# Mutating a nanobody against 5-formyltetrahydrofolate cyclo-ligase

The target, 5-formyltetrahydrofolate cyclo-ligase from Pseudomonadota: MGFKLETVENLSEWKKHQRKRLISARENIPEKTHWEWSQAISGNLMQKLPNPQKMIIGIYCPFRGEYDPRSIARYLIQNGATLALPEIIGKDTPLCFREWSIDTPMKNGAYDIPIPVDTQIVRPDAVIIPMVGFDQRGYRLGYGSGFFDRTLASYQRQPLSLGVAFEMQRLEDTYPQAHDIAMHYVITETGNFQTKNY

The starting nanobody, numbered sequentially along its chain: QVQLVESGGGLVQAGGSLRLSCAASGSRLSTYLIGWYRQAPGKQRDFLAVIIPWDNAAYADSVKGRFTISRDNAKNTAYLQMNSLKVEDTAVYYCAARYRFGREDRYWGQGTQVTVSS

The two are predicted to dock like this:
């Protein structure tokens, strides 16, 4: 296993291959199963966020077969949380989180990416983070840009990091680099596990 | 990969209405940012509207109040409702799909012609 990944080039190509494979597998989940598994993940997330009142919680727009966070978002809004969406502010820089809700007016932003009109940049108490792959230690394989690792590293006090994925996206090892940051919890449709103390 | 096909274009009188459709295959449209654009002859492709998976939408100032973007996830189709059409709305209309973060390839349809006559 380790001897197959002796160089940075070999590791980079392995990760690229794993991303392609895992995204393709996720996209091929039948629609009914995807819905059922997303509902299960939402339920397991609620167990980790039982009292979301007045919390600021980062969420995301689902992409290419990711867990569908609509149920958890409605639960959080109904229970008094403020939601925020991540926003790219520059190449190789940390993301920021901007306050958002289902009824927030939007305007066209850079690269025709819509942004909320007149809402604040906020610091989340918790962030729900999609993962292309994950391992038992809570390290994620993302899309390869490093935005979330840089973002988590930029906070003086870490938000609660809740990594979400389907169980099929589990890897034996993600081969994390020294600067990669493990999630506090990993949540799948089969349950959740804590990987480090919050 | 997502594949997109626009339809619903045609000839319409000024002041009239059209609804454009953007049918998707190969992927679920509901997981993309969906935009509508247009290109008049000799001009650059102009942004018109975008809708995110959460159904929030944004519009260019030139069409705000006249055009409405929407989608029907059950039909895997996005729409552009165009009202109060003007001669300057004459163009080829394109839908596009993209991811909100980083990986910024847009997947374009072939386009559908809209012609507004006075």
């Amino acid at each position: 296993m380790g001897f197959k990944l002796e160089t940075v080039e070999n590791l980079s190509e392995w990760k690229k291959h794993q991303r392609k494979r895992l995204i393709s597998a996720r996209e091929n989940i039948p629609e009914k199963t995807h819905w059922e598994w997303s509902q299960a993940i939402s339920g397991n997330l609620m167990q980790k966020l039982p009292n979301p009142q007045k919390m600021i919680i980062g969420i995301y727009c689902p992409f290419r077969g990711e867990y569908d966070p609509r149920s958890i978002a409605r639960y959080l809004i109904q229970n008094g949380a403020t939601l925020a969406l991540p926003e790219i502010i520059g190449k190789d820089t940390p993301l920021c989180f901007r306050e958002w809700s289902i009824d927030t007016p939007m305007k066209n932003g850079a690269y025709d990416i819509p942004i909320p009109v007149d809402t604040q940049i906020v610091r989340p108490d918790a962030v729900i983070i999609p993962m292309v792959g994950f391992d038992q230690r809570g390290y994620r394989l993302g899309y390869g840009s490093g935005f979330f690792d840089r973002t988590l590293a930029s906070y003086q006090r870490q938000p609660l990091s809740l990594g979400v994925a389907f169980e099929m996206q589990r890897l034996e090892d993600t081969y994390p680099q020294a600067h990669d940051i493990a999630m506090h919890y990993v949540i799948t449709e089969t349950g959740n596990f804590q990987t480090k103390n919050y | 990969q997502v594949q997109l096909v626009e339809s619903g274009g045609g000839l319409v009188q000024a002041g009239g209405s059209l609804r454009l459709s953007c049918a998707a295959s190969g992927s679920r449209l509901s997981t993309y940012l969906i935009g509508w654009y247009r290109q008049a002859p000799g001009k650059q492709r102009d942004f018109l509207a975008v809708i995110i998976p959460w159904d929030n939408a944004a519009y260019a100032d030139s069409v705000k109040g006249r055009f409405t973007i929407s989608r029907d996830n059950a039909k895997n189709t996005a729409y552009l409702q165009m009202n109060s059409l003007k001669v300057e709305d004459t163009a080829v209309y394109y839908c596009a799909a993209r991811y909100r973060f980083g990986r910024e390839d847009r997947y374009w349809g072939q386009g559908t012609q809209v012609t507004v006559s006075s």

All structures and binding effects described here are computed predictions, not measurements.

## Round 1

With R to K at position 28, T to R at position 31 and Y to E at position 99, predicted association is strongly disfavored relative to the parent, the starting design. In the parent, binder R28 grazes target E31, while T31 (CDR1) and Y99 (CDR3) pack against target F63. The variant cannot be placed reliably, perhaps because charged side chains suit that phenyl ring poorly.

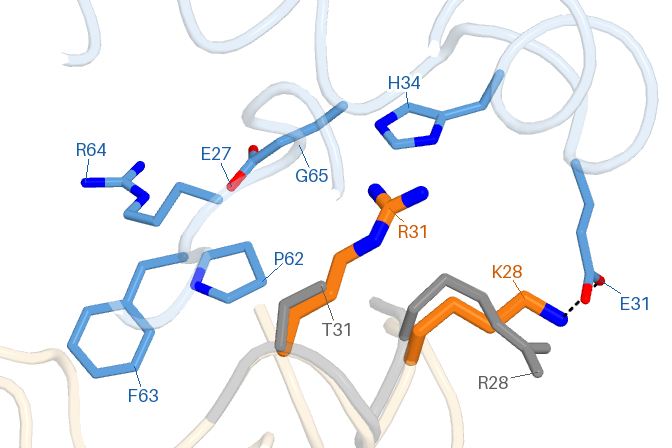
T to R at position 31 and R to K at position 28 near target E31 and F63, with old side chains gray, new ones orange and target residues blue. Here and below, any dashes link polar atoms that lie close in one sampled model; some don't hold up in repeat predictions, and the text doesn't count them.

## Round 2

G to M at position 102 and R to W at position 103 give a predicted interface far worse than the parent's. In the parent's CDR3, G102 brushes target I88 and R103 hydrogen-bonds to the backbone of target Y143. No dependable binding geometry emerges; added bulk or the loss of glycine's flexibility could be responsible.

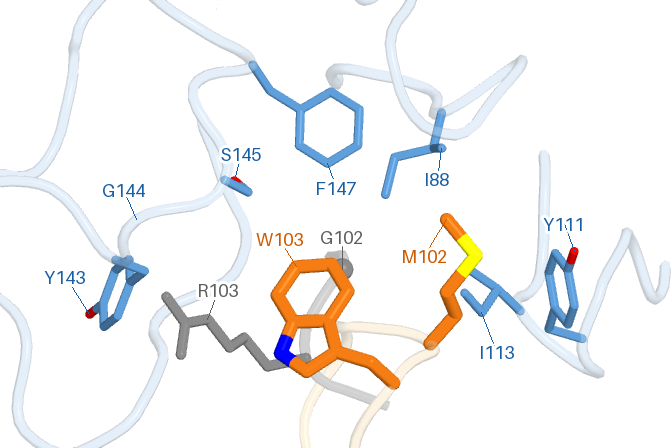
R to W at position 103 and G to M at position 102, with target I88 and Y143.

## Round 3

The variant with V to T at position 50 and R to E at position 106 is predicted to associate about as readily as the parent, which is retained. In CDR2, threonine resembles valine in shape and keeps the packing on target P114. In CDR3, glutamate gives up the salt bridge to target D112. New salt bridges, from binder R98 to target D112 and binder D105 to target R64, may compensate.

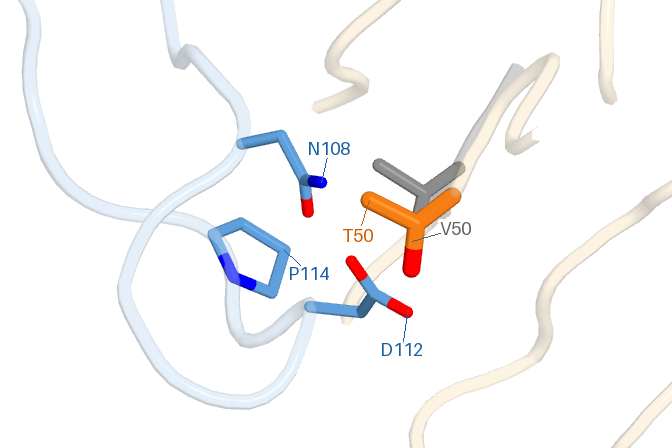
V to T at position 50, with target N108, D112 and P114.

## Round 4

Y to Q at position 32 with A to F at position 58 is likely to be highly detrimental to binding. The parent's Y32 (CDR1) lies against target F63 and R64, and its A58 (CDR2) against target M106 and K107. The variant's placement is uncertain. It plausibly suffers from losing a ring at one site, crowding the other, or both.

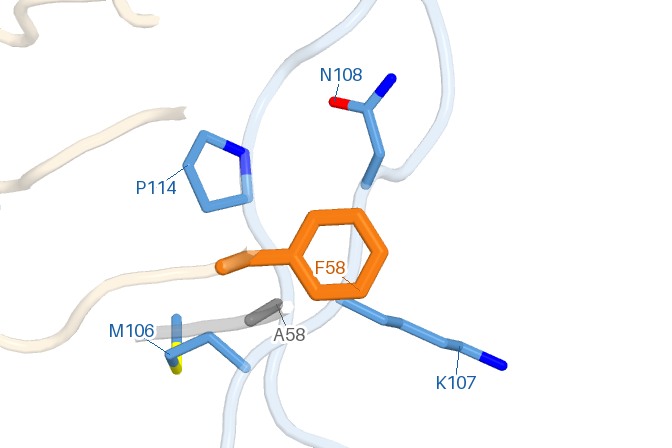
A to F at position 58, with target M106 and K107.

## Round 5

For the binder carrying S to D at position 30 and Y to V at position 32, modelled association is heavily disfavored. Binder S30 only skims target R70, and although aspartate could complement that charge, no credible complex forms. Valine may be too short to replace tyrosine against target F63 and R64.

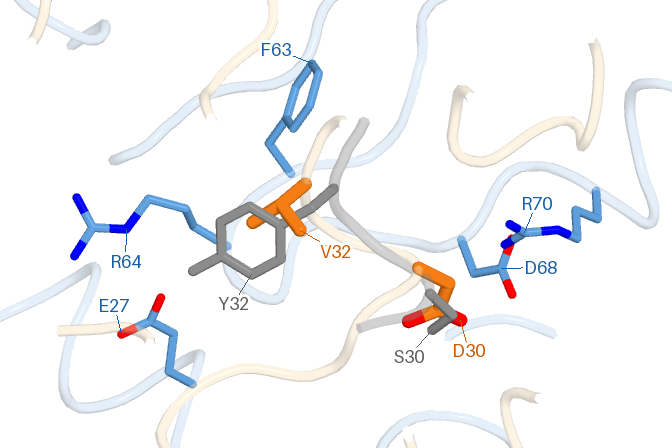
Y to V at position 32 and S to D at position 30, with target F63, R64 and R70.

## Round 6

A to T at position 57 and R to Y at position 98 yield a better predicted interface, and this variant becomes the parent. Binder position 57, in CDR2, stays in marginal contact with target M106. In CDR3, R98 bonded to the backbone of target Y111; Y98 instead hydrogen-bonds to the backbone of target D112 and packs against that residue.

Binder R100 also gains hydrogen bonds to the backbone of target P86 and P114, and binder R103 packs on target Y111. The contacts suggest a better-seated CDR3, though neither mutation is tested alone.

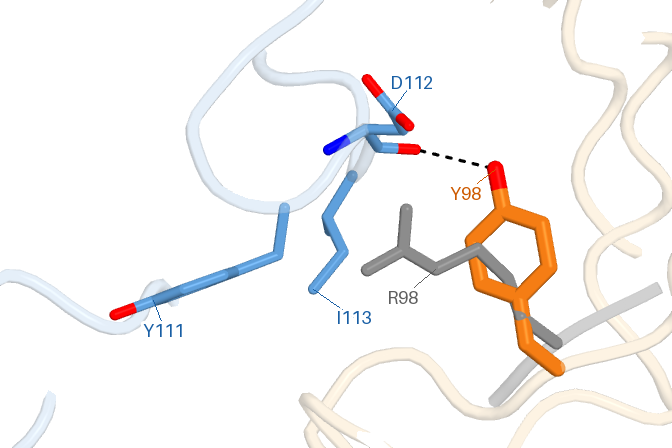
R to Y at position 98, with target Y111, D112 and I113.

## Round 7

With L to E at position 33, Y to H at position 98 and F to Q at position 101, the binder is expected to associate less readily than the parent. Binder position 33, in CDR1, moves from target I113 to P114, and H98 trades the hold on target D112 for packing on I113. Binder F101, in CDR3, contacts target P86, I88, L95 and F148; glutamine keeps only P86 and bonds to the backbone of C61. That polar contact probably cannot repay the lost hydrophobic burial.

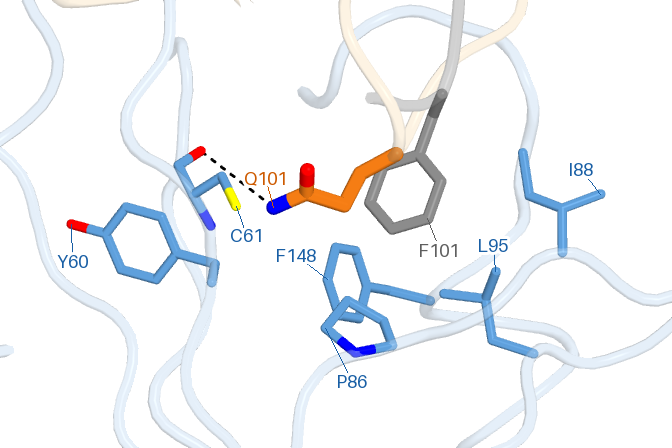
F to Q at position 101, with target C61, P86, I88, L95 and F148.

## Round 8

N to D at position 56 with Y to P at position 98 is likely very harmful to binding, and no reliable pose is found. The parent's N56, in CDR2, packs on target W100 and M106 and hydrogen-bonds to W100 and the backbone of S101, I102 and T104. Aspartate would bring a charge into this partly nonpolar site, while proline cannot reproduce tyrosine's bond to target D112 and may distort CDR3.

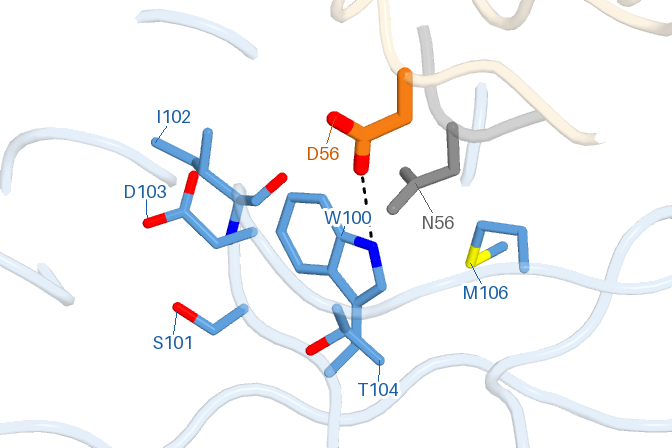
N to D at position 56, with target W100, S101, I102, T104 and M106.

## Round 9

With N to F at position 56, A to Q at position 58 and R to W at position 103, predicted association is strongly disfavored. The original residues rest on target W100 and M106, M106 and K107, and Y111, respectively. The variant has no trustworthy pose. Every replacement is bulkier, so crowding is a reasonable guess.

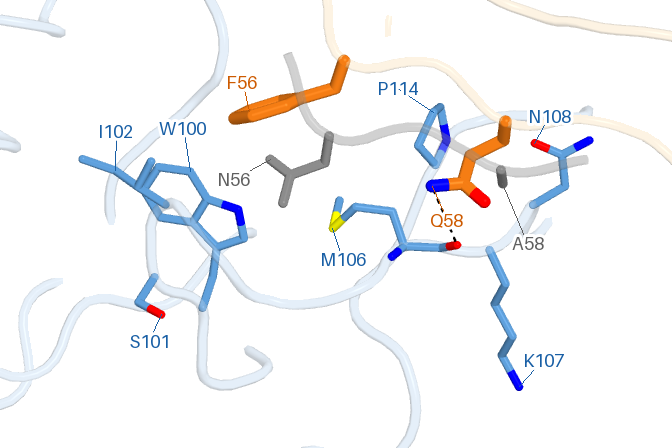
N to F at position 56 and A to Q at position 58, with target W100, M106 and K107.

## Round 10

N to M at position 56, R to A at position 100 and R to L at position 103 give a far better predicted interface, and all three pass into the new parent. Binder M56 gives up asparagine's hydrogen bonds but still packs on target W100 and M106. Uncharged and flexible, it may fit where aspartate and phenylalanine would not.

Binder A100 sheds arginine's backbone bonds and its packing on target C61 and L85, and sits against F63 and I113. Binder L103 keeps target Y111 and adds F147. CDR1 adjusts too: T31 and Y32 leave target F63, L33 takes it up, and Y32 hydrogen-bonds to target R64. Nonpolar packing appears to outweigh the lost hydrogen bonds, but each mutation's share is unknown.

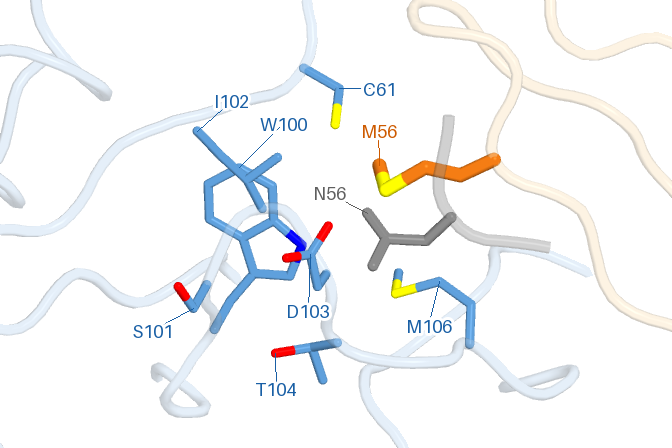
N to M at position 56, with target W100 and M106.

## Round 11

The variant with Y to L at position 98 and Y to H at position 99 is predicted to associate much less readily than the parent. Binder L98 has no hydroxyl and only grazes target D112. Binder Y99 spans target F63, R64 and Y143, whereas the smaller histidine reaches only R64. Both sites seem to benefit from tyrosine's length.

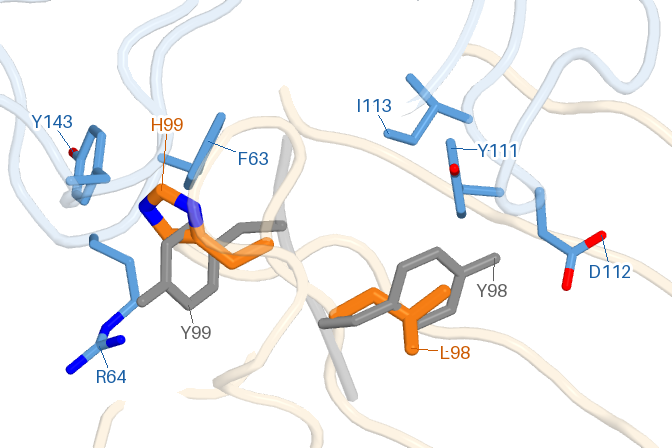
Y to H at position 99 and Y to L at position 98, with target F63, R64, D112 and Y143.

## Round 12

R to N at position 28, Y to F at position 99 and R to Y at position 106 are together likely to be severely detrimental to binding. The parent's R28 and R106 form salt bridges with target E31 and D112, which neutral replacements cannot make. Binder F99 keeps a ring but lacks the hydroxyl. Without a dependable model of the complex, these losses cannot be weighed separately.

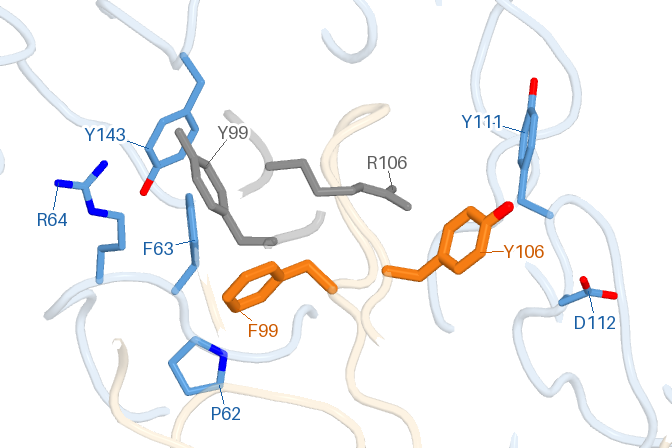
Y to F at position 99 and R to Y at position 106, with target F63, R64 and D112.

## Round 13

For the binder carrying P to I at position 53, A to W at position 58 and F to Y at position 101, computed association is greatly disfavored, and the pose shifts. In CDR2, I53 exchanges target F63 for C61 and R70, and W58 exchanges target P114 for N108. Binder Y101 bonds to the backbone of target C61 but loses I88, L95 and F147. As with glutamine, a polar group may draw this side chain away from its hydrophobic partners.

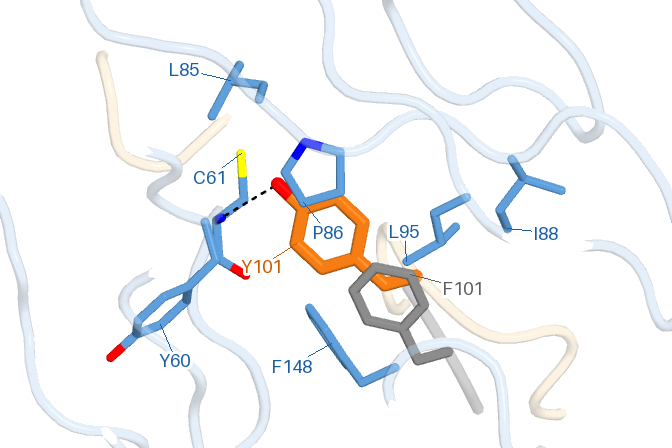
F to Y at position 101, with target C61, P86, I88, L95 and F148.

## Round 14

W to T at position 54, Y to M at position 98 and L to I at position 103 leave the predicted interface far worse than the parent's. Binder W54, in CDR2, packs on target C61, P62, P69, R70 and W100 and hydrogen-bonds to D68; little threonine retains just P62 and R70. Binder M98 leaves target D112 for F63 and I113, and I103 leaves target Y111 and F147 for S145. Any of these losses could contribute.

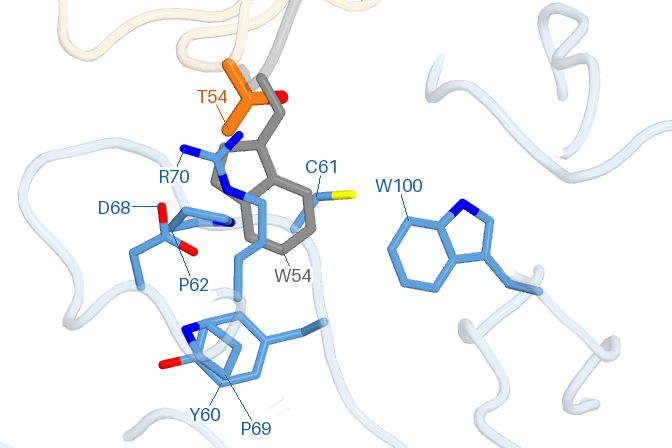
W to T at position 54, with target P62, D68, R70 and W100.

## Round 15

With Y to M at position 98, Y to R at position 99 and R to E at position 106, the binder is expected to associate far less readily. Binder M98 scarcely reaches target D112, and neither R99 nor E106 holds a lasting contact. Glutamate at 106 was tolerated in round 3, but binder R98 was then available to take over the salt bridge to target D112.

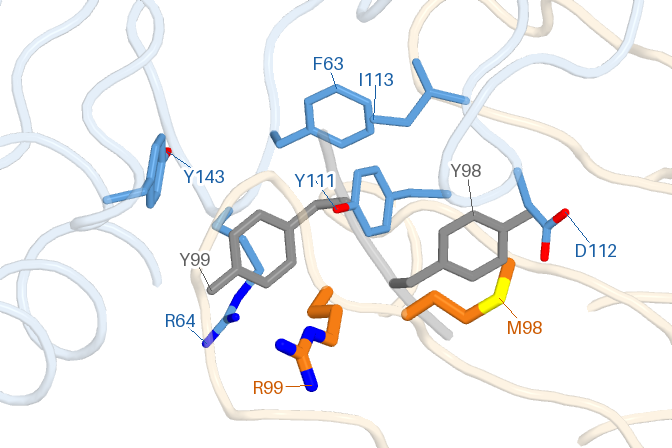
Y to R at position 99 and Y to M at position 98, with target F63, R64, D112 and Y143.

## Round 16

Y to N at position 99 with R to K at position 106 is likely detrimental to binding. Binder K106 preserves the salt bridge to target D112 but not arginine's bond to the Y111 backbone. Binder N99 keeps only target R64, and binder F101 loses target F147 and F148. Conserving the charge seems insufficient when aromatic packing erodes.

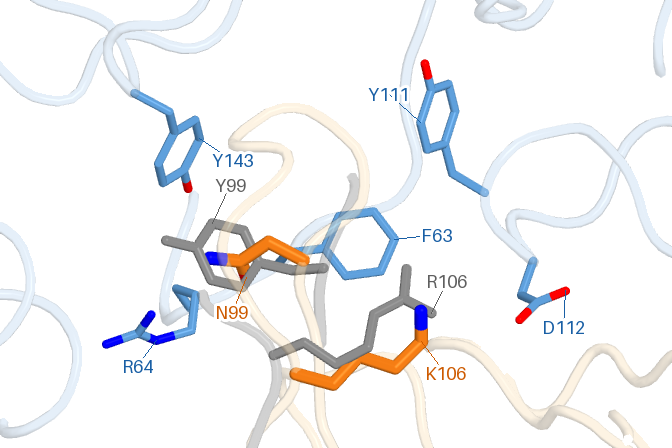
Y to N at position 99 and R to K at position 106, with target R64, Y111 and D112.

## Round 17

With L to I at position 33 and L to E at position 103, predicted association is disfavored relative to the parent. Binder I33, branched nearer its backbone, keeps target F63 but loses I113 and P114. Binder E103 abandons the rings of target Y111 and F147, probably poor partners for a carboxylate. Binder Y32 also loses its hydrogen bond to target R64.

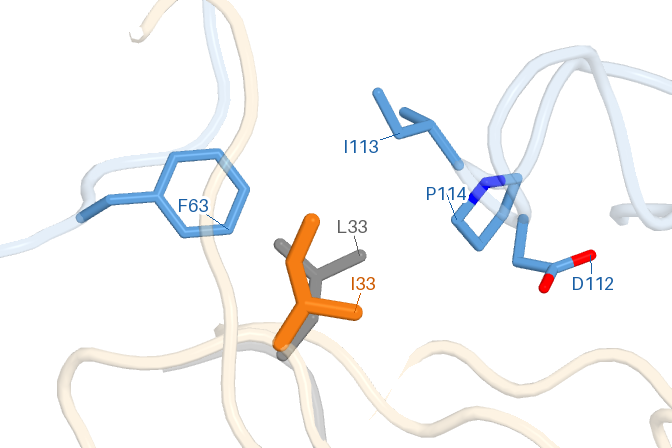
L to I at position 33, with target F63, I113 and P114.

## What the target wants from a binder

The best design comes from round 10 and is predicted to bind far better than the start, with a confidently modelled interface: QVQLVESGGGLVQAGGSLRLSCAASGSRLSTYLIGWYRQAPGKQRDFLAVIIPWDMTAYADSVKGRFTISRDNAKNTAYLQMNSLKVEDTAVYYCAAYYAFGLEDRYWGQGTQVTVSS

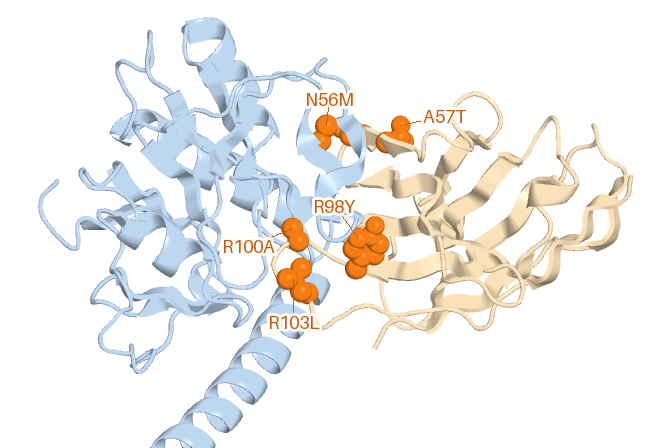
The whole final complex, with the target pale blue, the binder pale orange and side chains that differ from the start as orange spheres.

The predictions favor aromatic anchors, although all this evidence comes from combined mutations. Binder W54 covers the target surface around P62, R70 and W100, and binder F101 fills the hydrophobic patch of P86, I88, L95, F147 and F148. Binder tyrosines 32 and 99 meet target R64, and Y98 holds target D112.

Between these anchors, the models prefer nonpolar side chains of matching shape: leucine at 33 for target F63, I113 and P114, methionine at 56 for target W100 and M106, leucine at 103 for target Y111 and F147, and alanine at 58 and 100. Charge appears useful where it has a partner, with binder R28 facing target E31 and binder R106 joining Y98 and framework Y37 at target D112.

The predictions argue against replacing the aromatic anchors, enlarging position 58, putting acids at 33, 56 or 103, or adding polarity at 101. Even modest changes, such as leucine to isoleucine or phenylalanine to tyrosine, can forfeit the modelled packing.